The binder covers an arginine-rich surface of a DUF6036 domain-containing protein from Actinomycetota, where helices and adjoining loops also present a lysine, a glutamate and several leucines.

Target sequence: MTSEPILDRASITDALRRLGERLAYRGVVADLYVFGGAAMALAYDLRRSTRDVDAVFEPHGAVVAESQSVALELGLPRWWLNEQASAYVASGRDTAAPLVFDHPGLRVHAASAPHLLAMKVLAGRRRDTEDIRLLAEHLQLSSTAEVQAVCEQVFPDEPLPKRSTLLLAELFEADPS

Starting minibinder: QSFEDVFFSLSPENQRVALAFAEILRRKVAEAGGAENFNFLTFSDEDDDVADQLSPKLKDYTIDYVFSQ

This is the structural model for those sequences.
């Protein structure tokens, strides 16, 4: 298996357009909340590509069905749009989420930069450390404490996991100059 | 609540994953020369994949267990 990126901003936008057209044809208006690497690419130009589009969406059944049809039509992976990472989405509203795609059949908001940062820190994966740095720089945050404050604001009822705390210390406190 | 109590409350599959994560941690800690020298930046993508199968709470219990050894 390869970790090669599959989707760039242009191909995601093209897939979203076809999805919106198919949904509109059915008389459906769907809402997507996109996060992860796709959100970084679409809203913030912080990544050039991503493997898939992590989202939560409604109506669920119509979006799943039409997204798989789009995959077949455009030669994309079957699960290019998926909810596998939805457990990391905060329960509170992301009121700063920008609208990144708007079509009669489909409205797409991307997670705000604070929400993206908090989600990645909570997950605490080593492979996300560059995304954490990029998001922190975008938000002009330079210390563990500043990043932790954002995480506490986004996830007020979720103490940071120990791995996340240790990872942040390594990222920001290893260079005390 | 002890790691043993939490561990034996898990499904067989979650027990297997918790042991796999603990083994990764033990190996990394040993390679670093002790828990005080270990950091998570040494995790590979495969190590991250194992860790992702555990809830944050289970990861913390497992980390605490290994670091207490």
């Amino acid at each position: 298996m390869t970790s090669e990126p599959i989707l760039d901003r242009a191909s995601i936008t093209d897939a979203l357009r076809r999805l919106g057209e198919r949904l509109a044809y059915r008389g459906v208006v769907a809402d997507l909340y996109v996060f992860g690497g796709a959100a970084m690419a679409l809203a913030y130009d912080l990544r050039r590509s991503t493997r898939d589009v992590d989202a939560v969406f409604e109506p669920h059944g119509a979006v799943v069905a039409e997204s798989q049809s789009v995959a077949l039509e455009l030669g994309l992976p079957r699960w290019w749009l998926n909810e596998q990472a939805s457990a990391y989405v905060a329960s509170g509203r992301d009121t700063a989420a920008p609208l990144v795609f708007d079509h009669p059949g489909l409205r797409v908001h991307a997670a705000s930069a604070p929400h993206l940062l908090a989600m990645k820190v909570l997950a605490g994966r080593r492979r996300d450390t560059e995304d954490i740095r990029l998001l922190a720089e975008h938000l002009q945050l330079s210390s563990t404490a500043e990043v932790q404050a954002v995480c506490e604001q986004v996830f007020p009822d979720e103490p940071l996991p120990k791995r996340s705390t240790l990872l942040l210390a390594e990222l920001f406190e290893a260079d005390p100059s | 609540q002890s790691f043993e109590d939490v561990f034996f409350s898990l499904s067989p599959e979650n027990q297997r994953v918790a042991l796999a994560f603990a083994e990764i941690l033990r190996r990394k800690v040993a390679e670093a020369g002790g828990a005080e020298n270990f950091n998570f930046l040494t995790f590979s993508d495969e190590d991250d994949d194992v860790a992702d199968q555990l809830s944050p709470k289970l990861k913390d219990y497992t980390i605490d267990y290994v670091f207490s050894q």

All structures here are computed, and every statement about binding is a prediction drawn from a modeled interface, not a measurement. Each mutant is built on and compared with the incumbent, the best design so far. The binder has 69 residues, and any residue numbered higher belongs to the target.

## Mutant 1

Binder loop residue L41 rests against target T129, L167 and E170. What does L41E do?

Result: Predicted binding is reduced. No reliable bound arrangement emerges, but glutamate probably suits neither nonpolar L167 nor negatively charged E170.

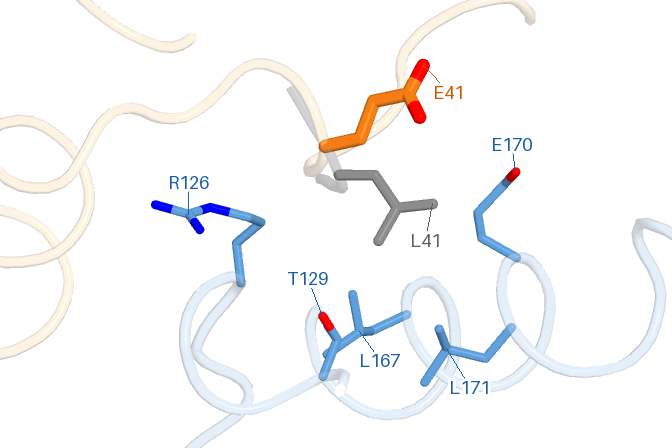
L41E overlaid on the incumbent's pose, with the old side chain gray, the new one orange, and target residues including T129, L167 and E170 blue. Only one of the repeated predictions is pictured each time, with dashes for its possible hydrogen bonds; the text follows the consensus of the predictions, so the two can differ.

## Mutant 2

In the same loop, F40 touches target R163 and L166, while F43 lies against R126 and R163 and hydrogen-bonds to R126 through its backbone. How does F40I/F43W fare?

Result: The pair reduces predicted binding and leaves the binder's placement uncertain. Both positions stay hydrophobic, so shape may matter, though neither replacement is isolated.

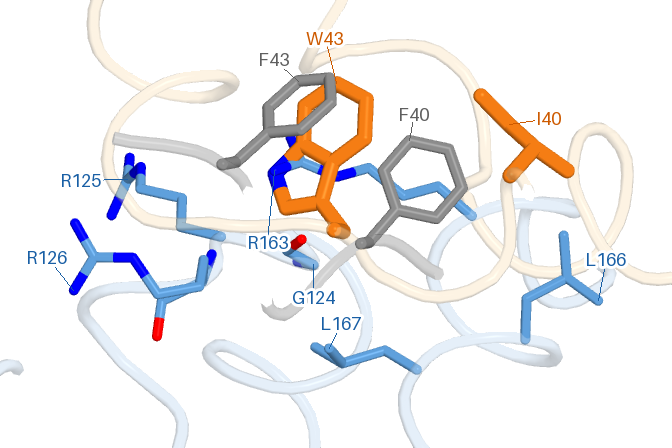
F40I/F43W overlaid on the incumbent's pose near target R126, R163 and L166.

## Mutant 3

Loop residue N39 sits against target E170. What follows from N39S?

Result: Predicted binding is greatly improved, and N39S is carried forward. Serine only grazes E170 in this model, so the contacts do not explain the gain.

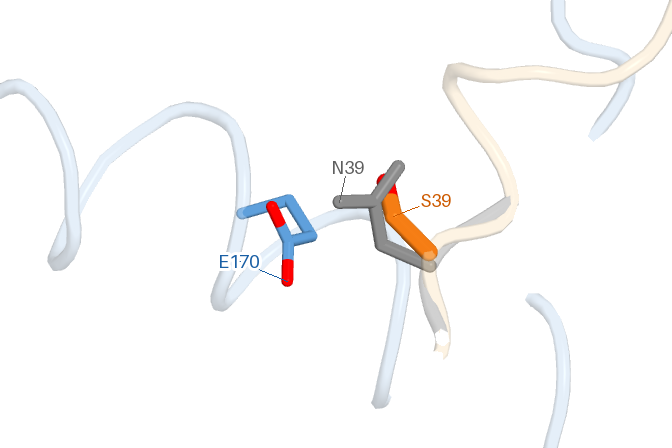
N39S beside target E170.

## Mutant 4

L58 and Y61, in the binder's fourth helix, make no lasting target contact. Does L58V/Y61K matter?

Result: Predicted binding is improved, and both replacements join the incumbent. Neither new side chain engages the target steadily, suggesting an indirect effect that cannot be assigned to either alone.

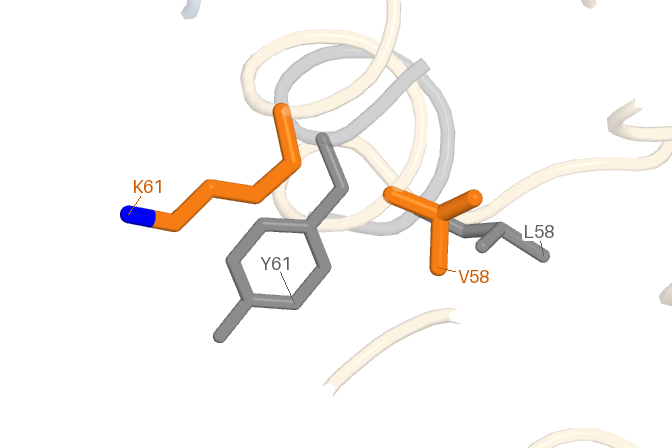
L58V/Y61K, with no target residue near enough to draw.

## Mutant 5

L41 meets target T129, L167 and E170, and I63 in the fourth helix leans on K162 and R163. What happens with L41D/I63M?

Result: Predicted binding is sharply reduced, with no dependable pose. A charge replacing leucine is a plausible cause, although methionine may contribute.

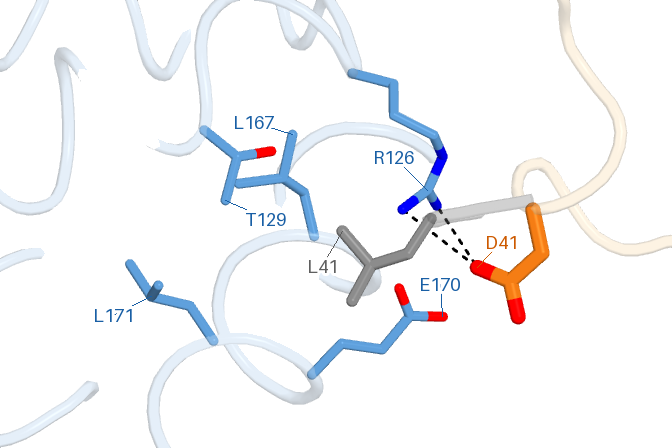
L41D with target T129, L167 and E170.

## Mutant 6

What does L41D do alone, replacing the leucine that touches target T129, L167 and E170?

Result: Again predicted binding is greatly reduced, so L41D is damaging without I63M. The pose is uncertain, but lost nonpolar packing and repulsion from E170 are likely reasons.

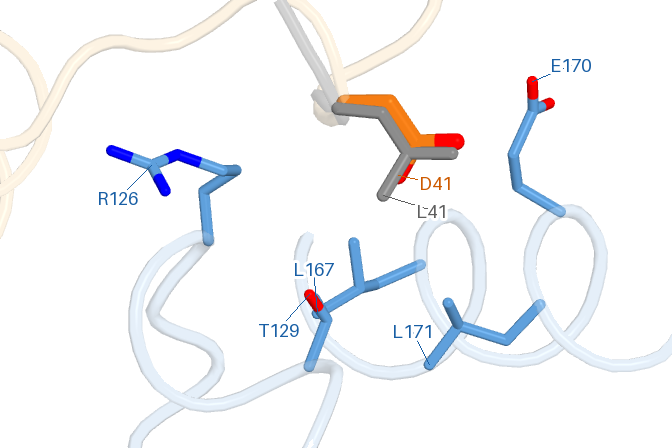
L41D overlaid on the incumbent's pose near target T129, L167 and E170.

## Mutant 7

A51 in the third helix brushes target R163. D60 in the fourth touches P161 and K162 and hydrogen-bonds to the K162 backbone. What comes of A51Q/D60P?

Result: Predicted binding is much reduced, and the binder cannot be placed reliably. Proline lacks aspartate's hydrogen-bonding side chain and may distort the helix, but glutamine's share is unknown.

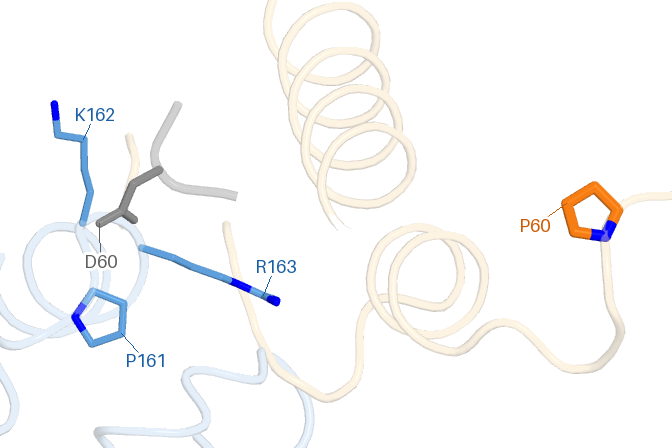
D60P overlaid on the incumbent's pose near target P161, K162 and R163.

## Mutant 8

A20 in the second helix has no regular target partner, whereas F43 contacts R126 and R163. How does A20E/F43W compare?

Result: This mutant strongly reduces predicted binding. W43 keeps the packing and backbone hydrogen bond with R126 but loses R163, and L41 parts from L167. The larger ring may displace the loop, while E20, still without a partner, could act indirectly.

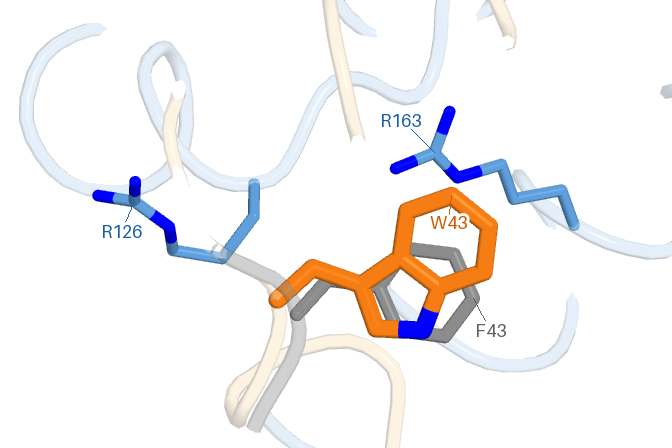
F43W with target R126 and R163.

## Mutant 9

What if F43G removes the ring that lies against target R126 and R163?

Result: Predicted binding is greatly reduced, and no trustworthy pose is found. Glycine probably gives up packing against the arginines and loosens the loop.

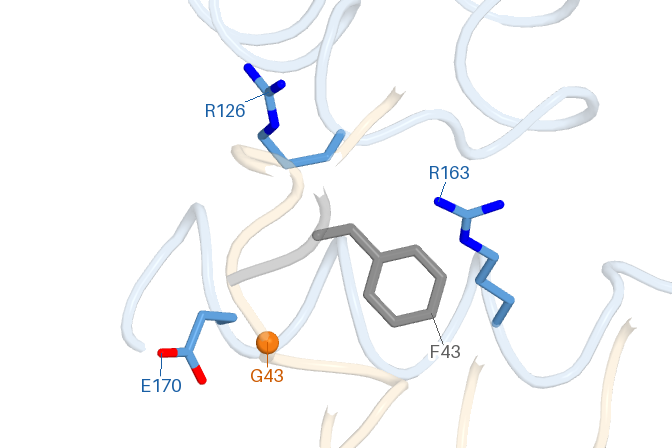
F43G overlaid on the incumbent's pose near target R126, R163 and E170.

## Mutant 10

F43 contacts target R126 and R163, and F67 in the fourth helix just reaches L166. What is the effect of F43Y/F67N?

Result: A large reduction in predicted binding follows, with the pose unresolved. Tyrosine's hydroxyl may fit poorly, or asparagine may weaken the helix, and the two effects cannot be separated.

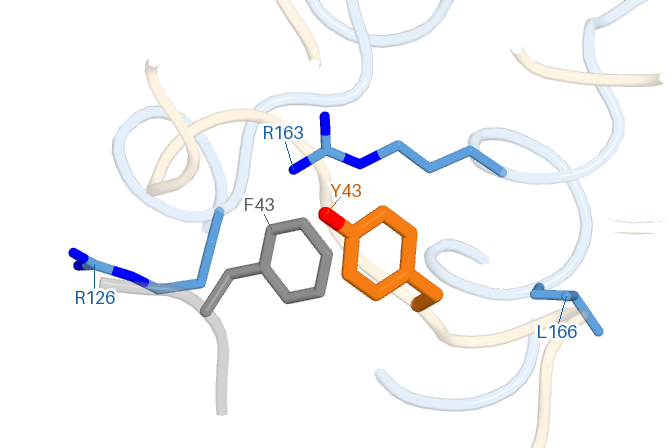
F43Y overlaid on the incumbent's pose near target R126, R163 and L166.

## Mutant 11

F40 rests on target R163 and L166. D45 in the third helix forms a salt bridge with R126 and a backbone hydrogen bond to R127. What does F40L/D45N bring?

Result: Predicted binding is heavily reduced. L40 touches R163 and L167, while N45 keeps the backbone bond but trades the salt bridge for a hydrogen bond. Elsewhere, P56, K59 and D60 gain contacts as L41, F43 and D48 lose some. The missing ring, the missing charge or both could be responsible.

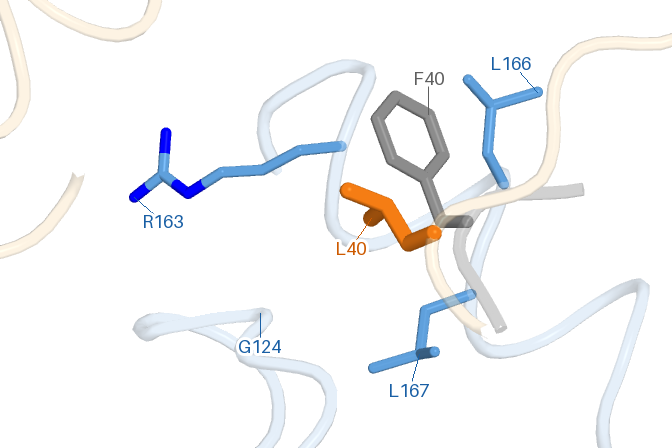
F40L with target R163, L166 and L167.

## Mutant 12

K59 in the fourth helix sits near target R163, which is also positive. How does K59Q fare?

Result: The replacement improves predicted binding and enters the incumbent. Q59 hydrogen-bonds to R163, D52 gains a salt bridge to it, and D45 settles against R127, although F43 no longer touches R163. Exchanging repulsion for a neutral hydrogen bond probably explains the gain.

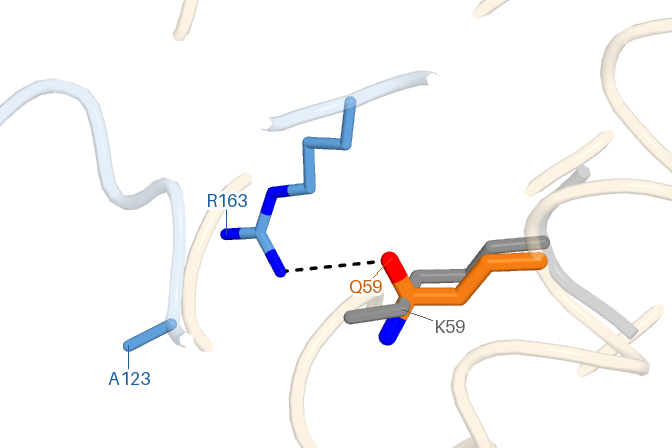
K59Q with target A123 and R163.

## Mutant 13

F40 lays its ring against target R163 and L166. What happens with F40N?

Result: Predicted binding is greatly reduced. N40 holds no steady contact and the binder shifts, bringing F38 and A51 onto the target. L41 loses L167 and E170, and S39 loses the hydrogen bond it makes to E170 in the incumbent. The ring appears to anchor the loop.

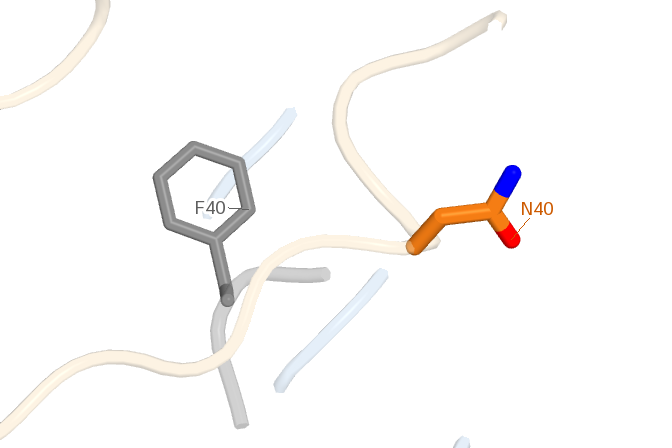
F40N with the earlier binder overlaid on the new pose and no target residue near enough to draw.

## Mutant 14

F43 now presses on target R126 alone, and K61 has no steady partner. What about F43L/K61Y, which restores the starting tyrosine?

Result: Together they reduce predicted binding by a large margin. L43 retains only the backbone hydrogen bond to R126, and D48 loses its R126 packing and its bond to the R127 backbone. Leucine may support this region poorly, and the reversal at 61 may add to the cost.

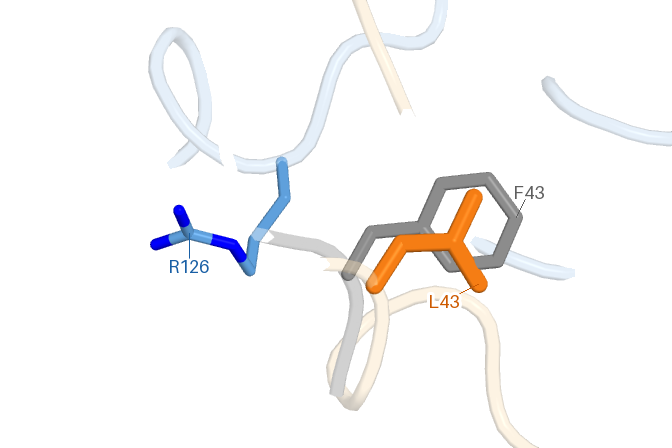
F43L beside target R126.

## Mutant 15

With Q59 in place, L41 still touches target T129, L167 and E170. What does L41D do here?

Result: Predicted binding is once more sharply reduced. D41 sits close to E170, and F43 stops packing against R126. This supports acid-to-acid repulsion as one reason that both aspartate and glutamate fare poorly.

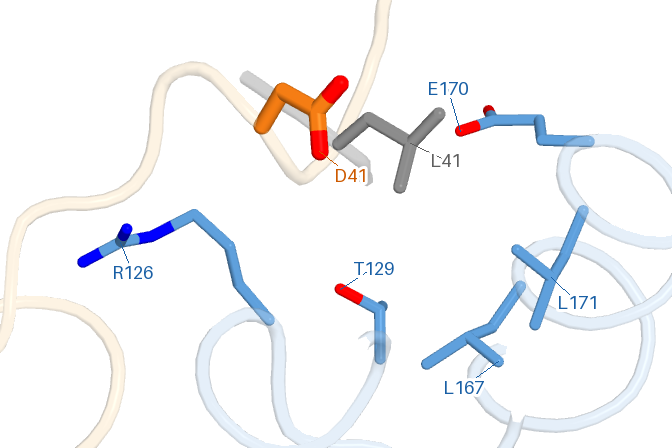
L41D among target R126, T129, L167 and E170.

## Mutant 16

L41 has those same partners, and D60 touches target K162 and bonds to its backbone. How does L41D/D60K compare?

Result: Predicted binding is far reduced, without a credible pose. L41D could account for this alone, so any penalty from placing lysine near K162 remains conjecture.

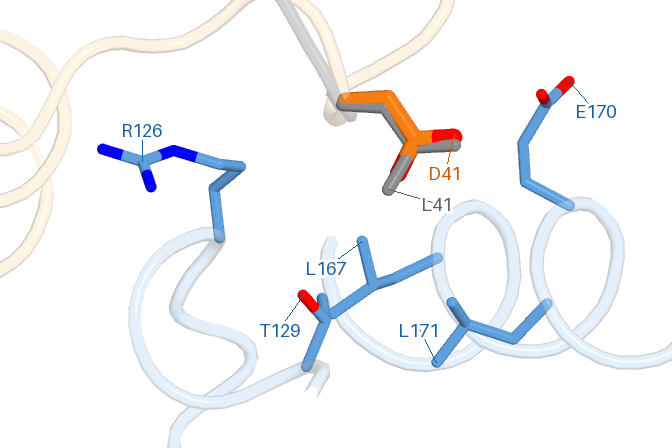
L41D overlaid on the incumbent's pose beside target T129, L167 and E170.

## Mutant 17

F43 lies against target R126, while T62 in the fourth helix lacks a consistent contact. What follows from F43L/T62V?

Result: Predicted binding is reduced. V62 finds no steady partner, L43 keeps only its backbone bond, and D48 loses the same contacts as with F43L/K61Y. The repetition points toward the shared leucine, though it is never tested alone.

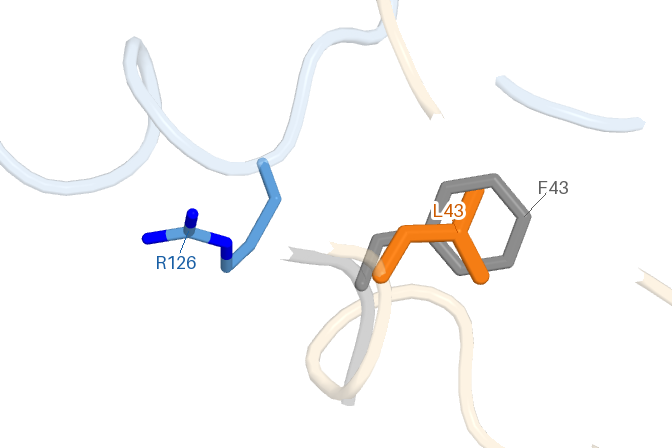
F43L next to target R126.

## The best design

The last incumbent carries N39S/L58V/K59Q/Y61K. Its predicted binding is greatly improved over the start, and its interface is modeled with confidence.

Final sequence: QSFEDVFFSLSPENQRVALAFAEILRRKVAEAGGAENFSFLTFSDEDDDVADQLSPKVQDKTIDYVFSQ

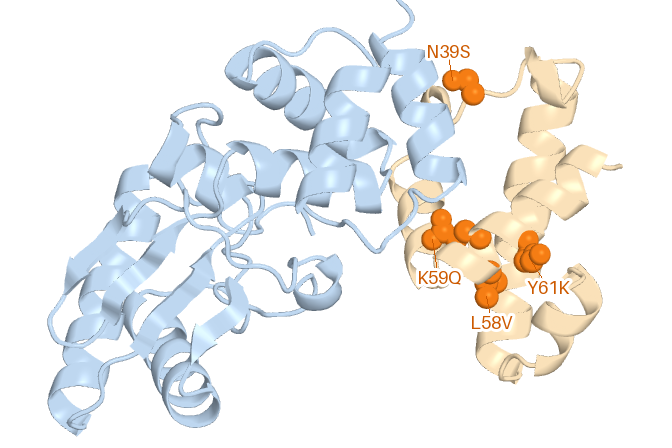
The whole final complex, with the target pale blue, the binder pale orange and the side chains that differ from the start as orange spheres.

## What does this target want?

The predictions favor a hydrophobic binder loop, with F40 on target R163 and L166, L41 on T129, L167 and E170, and F43 on R126. Beside them, serine is preferred to asparagine at 39.

In the model, binder aspartates 45, 48, 49 and 52 pair with the target's arginines, while D60 and D64 hold K162, although none is tested alone. Neutral glutamine at 59 suits R163, and V58 and K61 are favored as a pair without steady target contact.

The predictions argue against an acid at 41, lysine at 59 and removal of the rings at 40 and 43. Even conservative replacements of those phenylalanines, tried only alongside other changes, come with reduced predicted binding.